User: The target is a Nudix hydrolase domain-containing protein from Bacillota: MKYIMMNMVRILNGSQVVVLDKKKKWGWEGLTFPGGKVEPNESFVDAAIREVKEETNLDINKLVLNGVIQWVDLTRDETQVGLLYTTKNVNGKLVEENREGKLFWCDYNEFIDMDGKSDSMADILTIFNGENTEIVKYYENDKEVKKTILSRNEG

The starting antibody Fv, numbered sequentially along each chain (prefixed H: and L:, with target residues unprefixed), is: VH: QVQLVQSGAEVKKPGASVKVSCKGSGYTFDDYEIHWVRQAPGQRLEWIGEINPESGFAYYNQKFKGRVTLTVDISASTAYMELSSLRSEDTAVYYCARFELLRKSEPGFDVWGQGTLVTVSS VL: DVVMTQSPLSLPVTPGEPASISCRSSQSLLYFWGYGSLNWYLQKPGQSPQLLIYGISNRASGVPDRFSGSGSGTDFTLKISRVEAEDVGVYYCMQSTGKVSTFGQGTKVEIK

Predicted complex (target, then binder):
Amino acid sequence: MKYIMMNMVRILNGSQVVVLDKKKKWGWEGLTFPGGKVEPNESFVDAAIREVKEETNLDINKLVLNGVIQWVDLTRDETQVGLLYTTKNVNGKLVEENREGKLFWCDYNEFIDMDGKSDSMADILTIFNGENTEIVKYYENDKEVKKTILSRNEG
Amino acid sequence: QVQLVQSGAEVKKPGASVKVSCKGSGYTFDDYEIHWVRQAPGQRLEWIGEINPESGFAYYNQKFKGRVTLTVDISASTAYMELSSLRSEDTAVYYCARFELLRKSEPGFDVWGQGTLVTVSS
Amino acid sequence: DVVMTQSPLSLPVTPGEPASISCRSSQSLLYFWGYGSLNWYLQKPGQSPQLLIYGISNRASGVPDRFSGSGSGTDFTLKISRVEAEDVGVYYCMQSTGKVSTFGQGTKVEIK
């Protein structure tokens, strides 16, 4: 079993959130939040700060861990673990595009109601909104076959 | 009938610049990224960078550190690669190739240009 | 950068014989959803490269079924079940999971 440690950061400034409209070639196309892989010898927080700087040109600090999501690939014997952070402490000017797609500030409530979010984003948002602390999604032959949820009030 | 046609061979002196064109035909040009790859004599293929024709956004191999510029002219269905401050080791065949943005069925360079020989000599 | 290492670098074959080309990456090429991080290209003499295999094991359009790809993690293989005269050229593996896409050294397949 191989694990890939990933991060995702909800970057807030007032009522606005940073949104990435991710290109189809990366397999997770659609509206999502910035994030990426944890590299060797990085702390999880340092990896998240680095990925945000690389992807958005924004400087962030004071990250709060909201919870974790796992994508378990039963066919390939691999698991991706997403560490989900929020920050309200952001400086710099958002770039309008990176290699992964287009970036913009969006009203958070408008974002919640938008169509075209990436796969798993609905589940991820339940962790960011405080309903759940952990979600595990199981895949066989590229299809979700099982999901387990740890609710904040029931865990 | 889908093809990428590149501009002709160039001979340049060290320190000069070269601009290679790549014209797409037979397909919807802005559905595909254009990637640039070079091959020095007897050497492996080397990736230079990519450009999204819809947005004009380009991403570069850091090895070329500010010497390469990728652009597109959508109305002409043509991509361009400009390489500046040429050195003798930049002597190579330069290829353009397309990569589909909208489909997942063939995530690779399915169509290549014929190549453009750039020779850098004093 | 992810370093791609091919072996052998030269592969003389008799037509009708099988051939096998190895490609090793310096880092794992794990992909979510199996999107192609490893492709195989053939460059025939005097031609531009052409796509053979994408996403480790999928044949590109028009590629005969005598070509197959396999592997995972850091170790990948291209097999030709019966080499034909038209298969001569240099074979390259390529990865796209890192910040910079990189190619192997190439394996020259030629008729003995």

Advisor: All structures and binding outcomes here are predictions from modelled complexes, not measurements.

User: H:Glu50 forms salt bridges with Lys25 and Arg99, H:Ser55 hydrogen-bonds to Glu97, and L:Trp33 contacts Trp28 and Tyr139. With H:E50Q/H:S55H/L:W33Y, would binding get stronger?

Advisor: No, it is predicted to weaken greatly, with no reliable pose. Removing an acid between two positive charges may contribute.

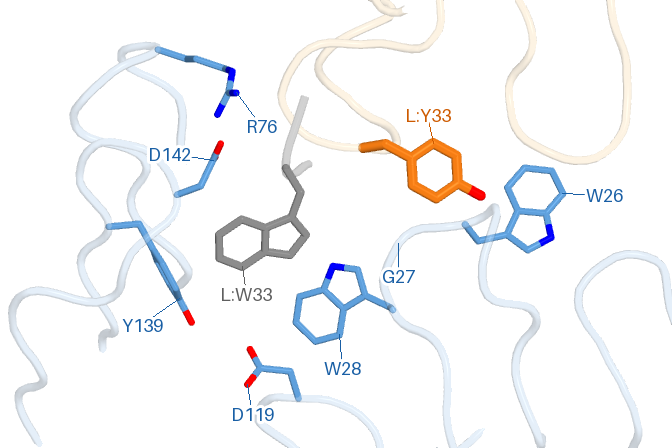
L:W33Y overlaid on the earlier pose near Trp28 and Tyr139, with the old side chain gray, the new orange and target residues blue. These views use one predicted model apiece and draw its polar contacts as dashes; some don't hold up in repeat predictions, and the text doesn't count them.

User: H:Tyr59, like H:Glu50, rests against Arg99, while H:Leu102 and H:Lys104 graze Lys24. Does H:E50S/H:Y59E/H:L102Q/H:K104Y make a better or worse binder?

Advisor: A far worse one in the predictions, without a dependable placement. Losing H:Glu50 is again a suspect, though not isolated.

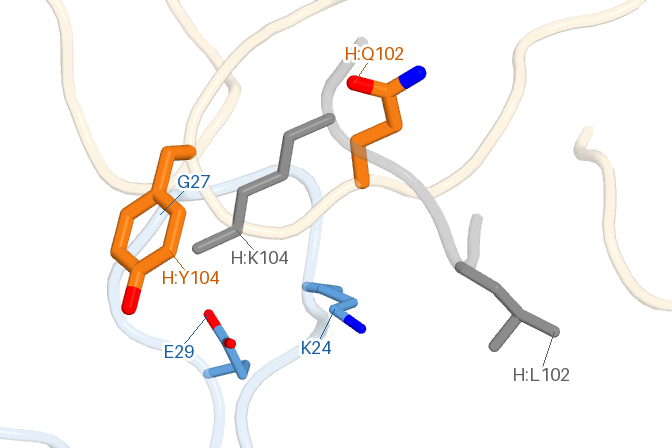
H:L102Q/H:K104Y overlaid on the earlier pose near Lys24.

User: H:Phe57 covers Glu97 through Arg99, H:Phe99 touches Lys25, and L:Phe32 meets Trp28, Trp71 and Gln80. Is H:F57Y/H:F99Y/L:F32H/L:W33Y an upgrade or a downgrade?

Advisor: Neither; a predicted sideways move. The pose shifts, H:Tyr57 loses Arg99, H:Tyr99 meets Lys24, and L:Tyr33 hydrogen-bonds to Asp119. Keeping aromatic rings probably preserves enough packing.

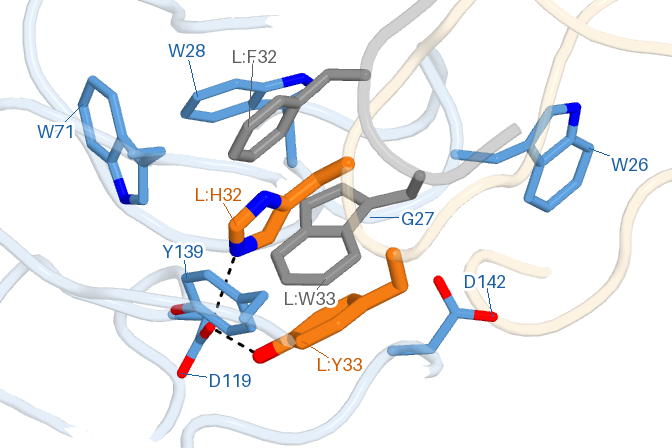
L:F32H/L:W33Y with Trp28, Trp71 and Asp119.

User: H:S55I/H:F57E/L:F32N changes two partners of Glu97 and one of Trp71. Does this variant bind more tightly?

Advisor: No, it is modelled as binding far less tightly, and its pose is uncertain. H:Glu57 may repel Glu97, and two aromatic surfaces disappear.

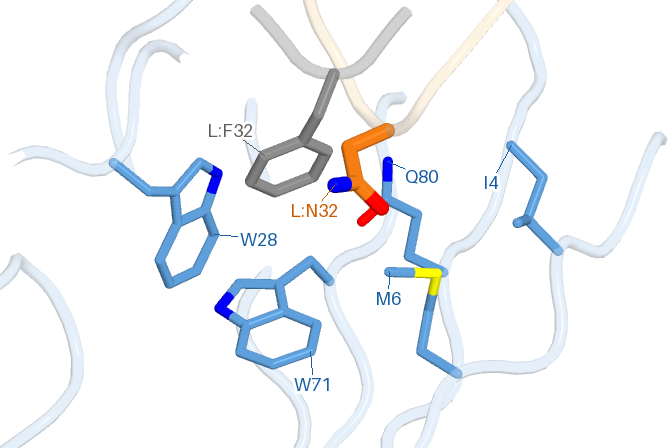
L:F32N overlaid on the earlier pose near Trp28 and Trp71.

User: L:Leu30 contacts Ile4 and Glu78, L:Tyr31 brushes Trp26 and Gln80, and L:Gly34 skims Arg76. Suppose L:L30S/L:Y31R/L:G34E is introduced. What happens?

Advisor: Predicted binding improves, making this the running best. L:Ser30 hydrogen-bonds to Gln80, L:Arg31 pairs with Asp142, and the L:Trp33 backbone bonds to Lys22. Together these may outweigh repulsion between L:Arg31 and Arg76.

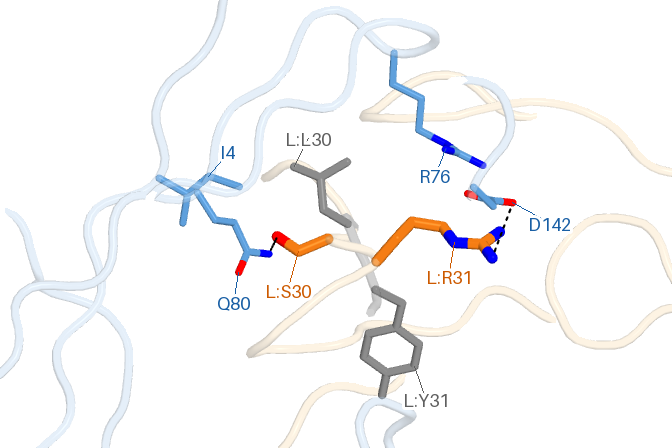
L:L30S/L:Y31R with Arg76, Gln80 and Asp142.

User: L:Ser30 holds Gln80 and L:Tyr35 touches Gly27; H:Leu101 grazes Lys23 and Lys24, and L:Gly98 grazes Trp26 and Arg99. Does H:L101V/L:S30G/L:Y35N/L:G98N bind less well than the running best?

Advisor: No, about as well in the model, and it is not kept. L:Asn98 hydrogen-bonds to Glu100, perhaps offsetting the lost Gln80 bond.

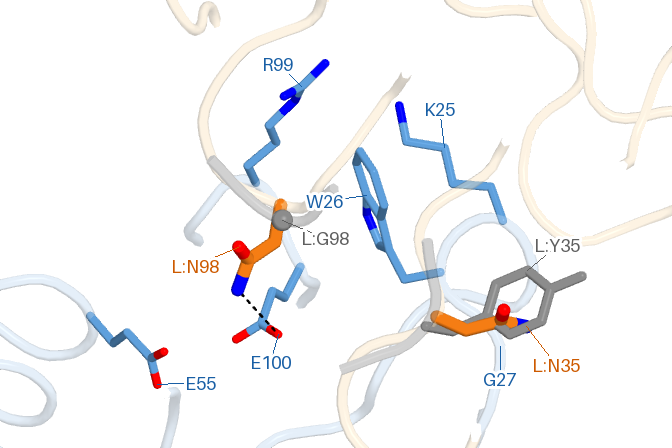
L:Y35N/L:G98N with Trp26 and Glu100.

User: H:Phe99 lies against Lys25, and L:Trp33 now spans Met6 through Met8, Trp28 and Trp71. Would H:F99L/L:W33F strengthen binding?

Advisor: No, it is expected to weaken. H:Leu99 has no lasting contact, L:Phe33 keeps only the tryptophans, and other contacts with Glu97 and Arg99 vanish. The pair seems to loosen this pose, but neither substitution can be singled out.

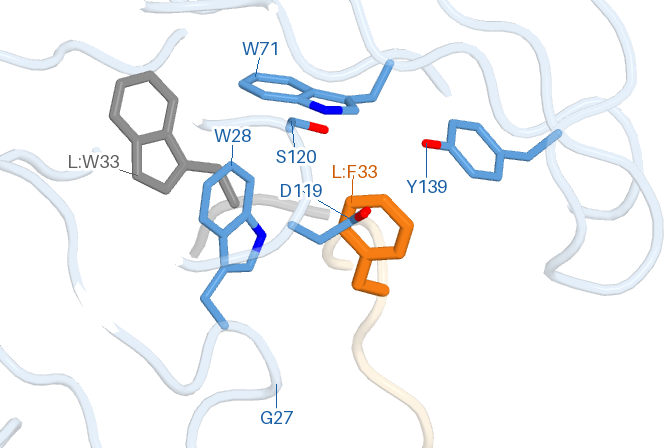
L:W33F with Trp28 and Trp71.

User: L:Ser101 hydrogen-bonds to Arg99. Does L:W33F/L:S101D make a better or worse binder?

Advisor: A better one by prediction, and the new running best. L:Phe33 contacts Trp28, Trp71 and Gln80, while L:Asp101 forms salt bridges with Lys25 and Arg99. Another acid plausibly suits this positive patch, though it is not tested alone.

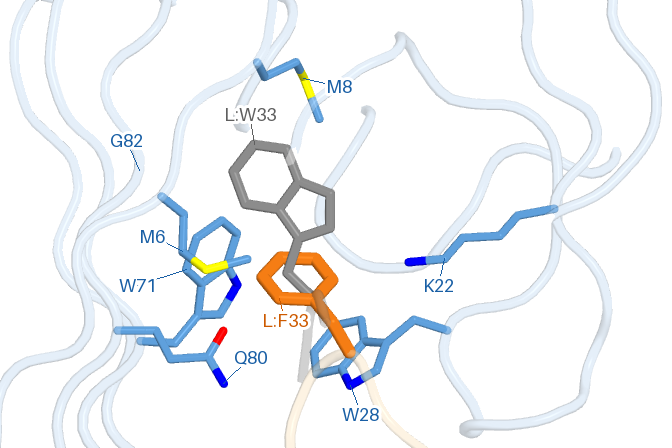
L:W33F with Trp28, Trp71 and Gln80.

User: H:Tyr59 flanks Arg99, L:Ser28 hydrogen-bonds to Glu78, and L:Phe32 sits among Trp28, Trp71, Asp73 and Tyr139. Is H:Y59G/L:S28K/L:F32L an upgrade or a downgrade?

Advisor: A large predicted downgrade. H:Gly59 loses Arg99, L:Lys28 loses the hydrogen bond, and L:Leu32 misses both tryptophans. The smaller residues probably cannot replace the two rings' broad faces.

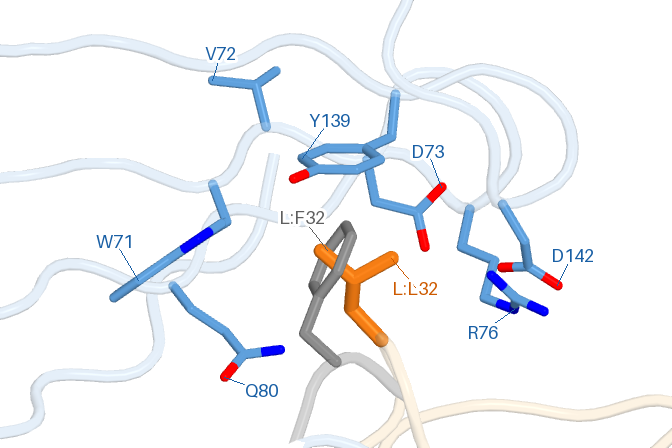
L:F32L with Trp71, Asp73 and Tyr139.

User: H:S55Y/H:Y59Q/H:L102I/H:K104T alters a Glu97 hydrogen bond, Arg99 packing and two faint Lys24 contacts. Does this variant bind more tightly?

Advisor: No, computed binding is far weaker, with no trustworthy pose. Bulk at H:55 and loss of the H:Tyr59 ring may disturb the fit along the target's Arg99 loop.

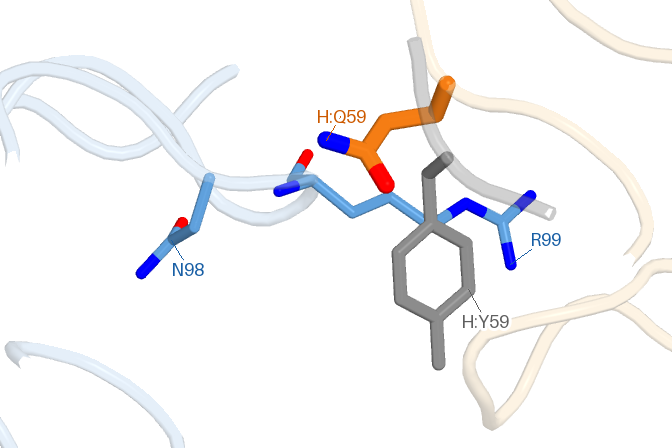
H:Y59Q with Asn98 and Arg99.

User: L:Arg31 now skims Arg76, Glu78 and Gln80, L:Gly36 brushes Lys25, and L:Asp101 bridges Lys25 and Arg99. What happens with L:R31K/L:G36T/L:D101N?

Advisor: Modelled binding weakens sharply. L:Asn101 loses both salt bridges, and L:Lys31 approaches the positive Lys37. Asparagine has aspartate's shape without its charge, so poorer electrostatics at both sites is a likely explanation.

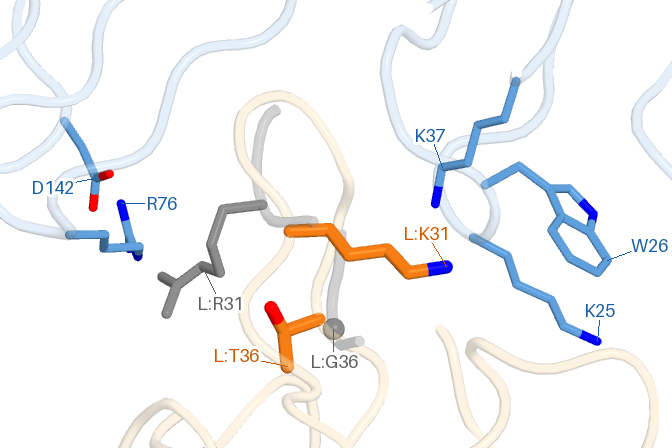
L:R31K/L:G36T with Lys25, Lys37 and Arg76.

User: H:Glu54 forms a salt bridge with Lys102. Does H:E54I/L:D101Y bind less well than the running best?

Advisor: Yes, far less well in the predictions, which settle on no clear pose. Removing two acids probably leaves the target's positive charges short of partners.

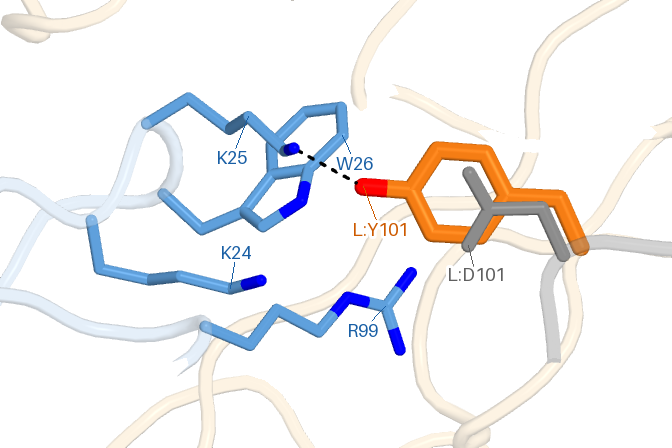
L:D101Y with Lys25 and Arg99.

User: L:Phe33 meets Trp28, Trp71 and Gln80, L:Glu34 pairs with Lys37, and L:Gly36 and L:Ser96 graze Lys25. Would L:F33L/L:E34V/L:G36I/L:S96W strengthen binding?

Advisor: No, predicted binding stays about the same, so the running best stands. L:Trp96 lies against Lys25 and Trp26 and hydrogen-bonds to the Lys25 backbone, possibly compensating for the lost salt bridge.

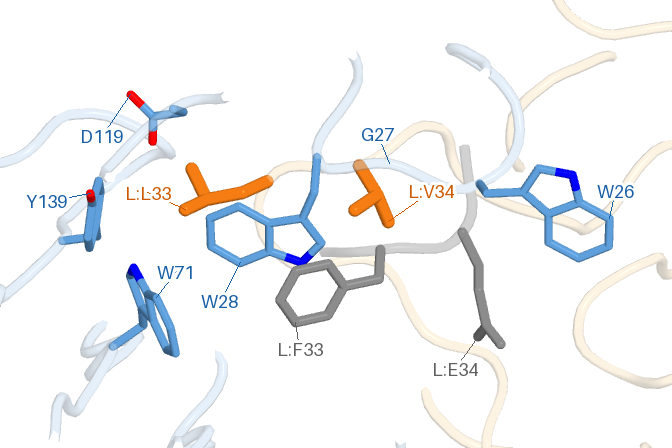
L:F33L/L:E34V with Gly27, Trp28 and Tyr139.

User: H:Phe99 touches Lys25, H:Gly108 has no steady partner, and the L:Tyr35 and L:Gly98 backbones bond to Trp26 and Arg99, respectively. Is H:F99L/H:G108A/L:Y35G/L:G98P better or worse?

Advisor: Better, as modelled, and it becomes the running best. L:Pro98 keeps the backbone bond and adds packing against Trp26 and Glu100, while H:Leu99 retains Lys25 this time. Proline may also stiffen its loop, helping offset lost contacts, including H:Glu54's salt bridge. The four substitutions share the credit.

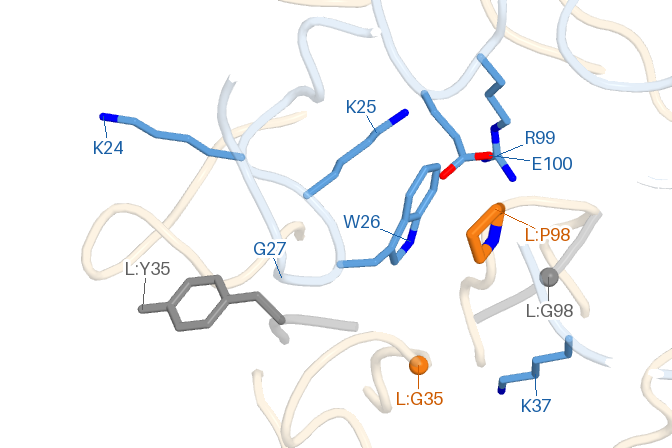
L:Y35G/L:G98P with Trp26, Arg99 and Glu100.

User: H:His35 and L:Arg31 brush Lys25, L:Glu34 contacts Met6 near Glu100, and L:Pro98 meets Trp26. Is H:H35Q/L:R31L/L:E34K/L:P98F an upgrade or a downgrade?

Advisor: A predicted downgrade. L:Lys34 and L:Phe98 make only glancing contacts, and L:Lys99 loses a salt bridge with Glu39. Phenylalanine may fit poorly where compact proline sat.

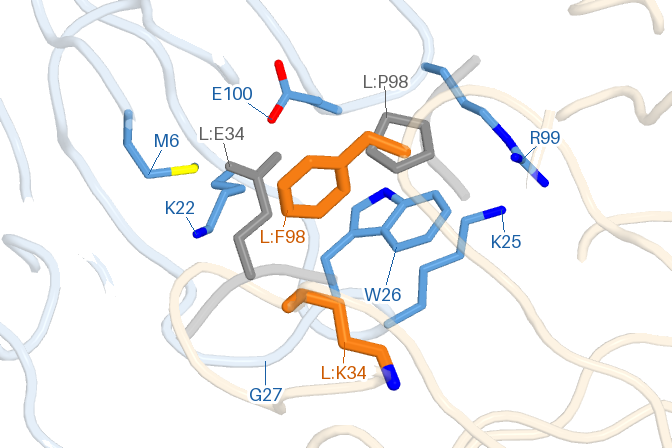
L:E34K/L:P98F with Met6, Trp26 and Arg99.

User: H:Glu33 bridges Lys23 and Lys25, and L:Phe32 contacts Trp71, Asp73 and Tyr139. Does H:E33D/L:F32E/L:P98Y, which also removes that proline, bind more tightly?

Advisor: No, expected binding is far weaker. H:Asp33 keeps only Lys23, L:Glu32 moves to Trp28 and Gln80, and L:Tyr98 turns to Lys37. The shorter acid's reach and a charge amid aromatic residues probably both hurt.

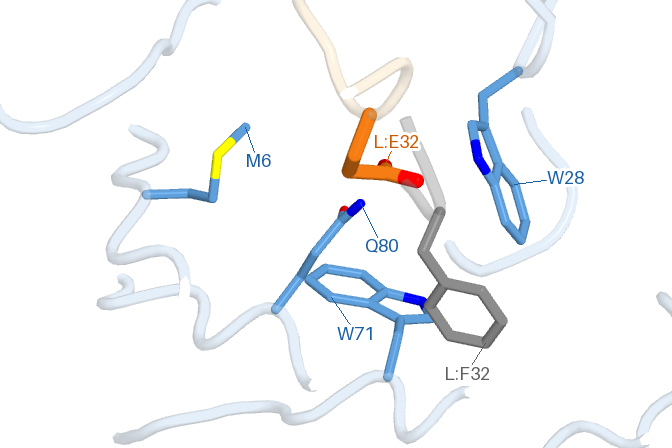
L:F32E with Trp28, Trp71 and Gln80.

User: H:Asp30 and H:Asp110 lack steady target contacts, H:Ser105 skims Lys25, and L:Val100 skims Arg99. Suppose H:D30T/H:S105G/H:D110A/L:V100G is introduced. What happens?

Advisor: Predicted binding improves, giving a new running best. The new residues hardly touch the target, and contacts elsewhere are both gained and lost, so they do not explain the result.

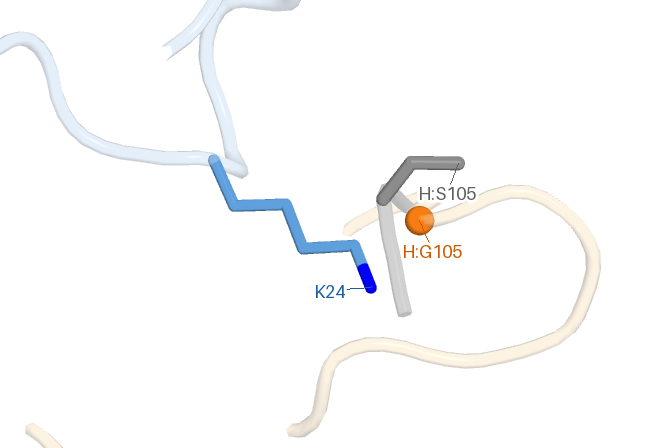
H:S105G with Lys24.

User: Which design is best overall?

Advisor: That latest variant, predicted to bind far better than the start: VH: QVQLVQSGAEVKKPGASVKVSCKGSGYTFTDYEIHWVRQAPGQRLEWIGEINPESGFAYYNQKFKGRVTLTVDISASTAYMELSSLRSEDTAVYYCARLELLRKGEPAFAVWGQGTLVTVSS VL: DVVMTQSPLSLPVTPGEPASISCRSSQSLSRFFEGGSLNWYLQKPGQSPQLLIYGISNRASGVPDRFSGSGSGTDFTLKISRVEAEDVGVYYCMQSTPKGDTFGQGTKVEIK

It carries H:D30T/H:F99L/H:S105G/H:G108A/H:D110A and L:L30S/L:Y31R/L:W33F/L:G34E/L:Y35G/L:G98P/L:V100G/L:S101D.

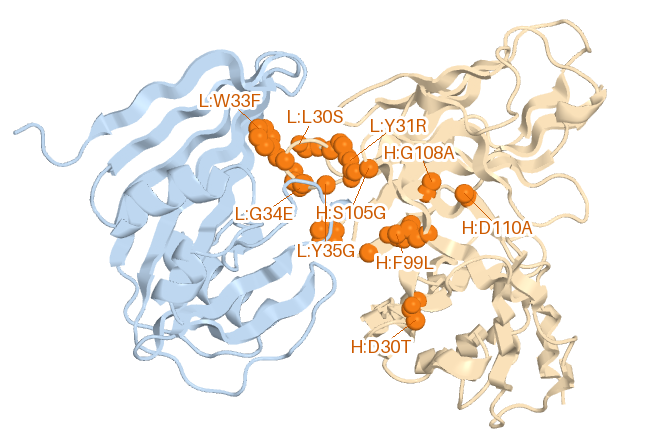
The final complex, with the target pale blue, the binder pale orange and changed side chains as orange spheres.

User: What does this target want from a binder?

Advisor: Substitutions come in groups here, so individual preferences are inferred. The predictions favor acids facing Lys23, Lys25 and Arg99: glutamate at H:33 and H:50, and aspartate at L:101. Along Glu97 through Arg99, they favor a small hydrogen-bonding residue at H:55 and aromatic rings at H:57 and H:59.

The surface around Trp28, Trp71 and Tyr139 suits a ring at L:32, while L:33 accepts several aromatic or hydrophobic side chains. Proline at L:98 fits against Trp26 and Glu100.

The predictions disfavor neutralizing those acids, shortening H:Glu33, enlarging H:Ser55, stripping the rings from H:57, H:59 or L:32, and placing a large aromatic residue at L:98.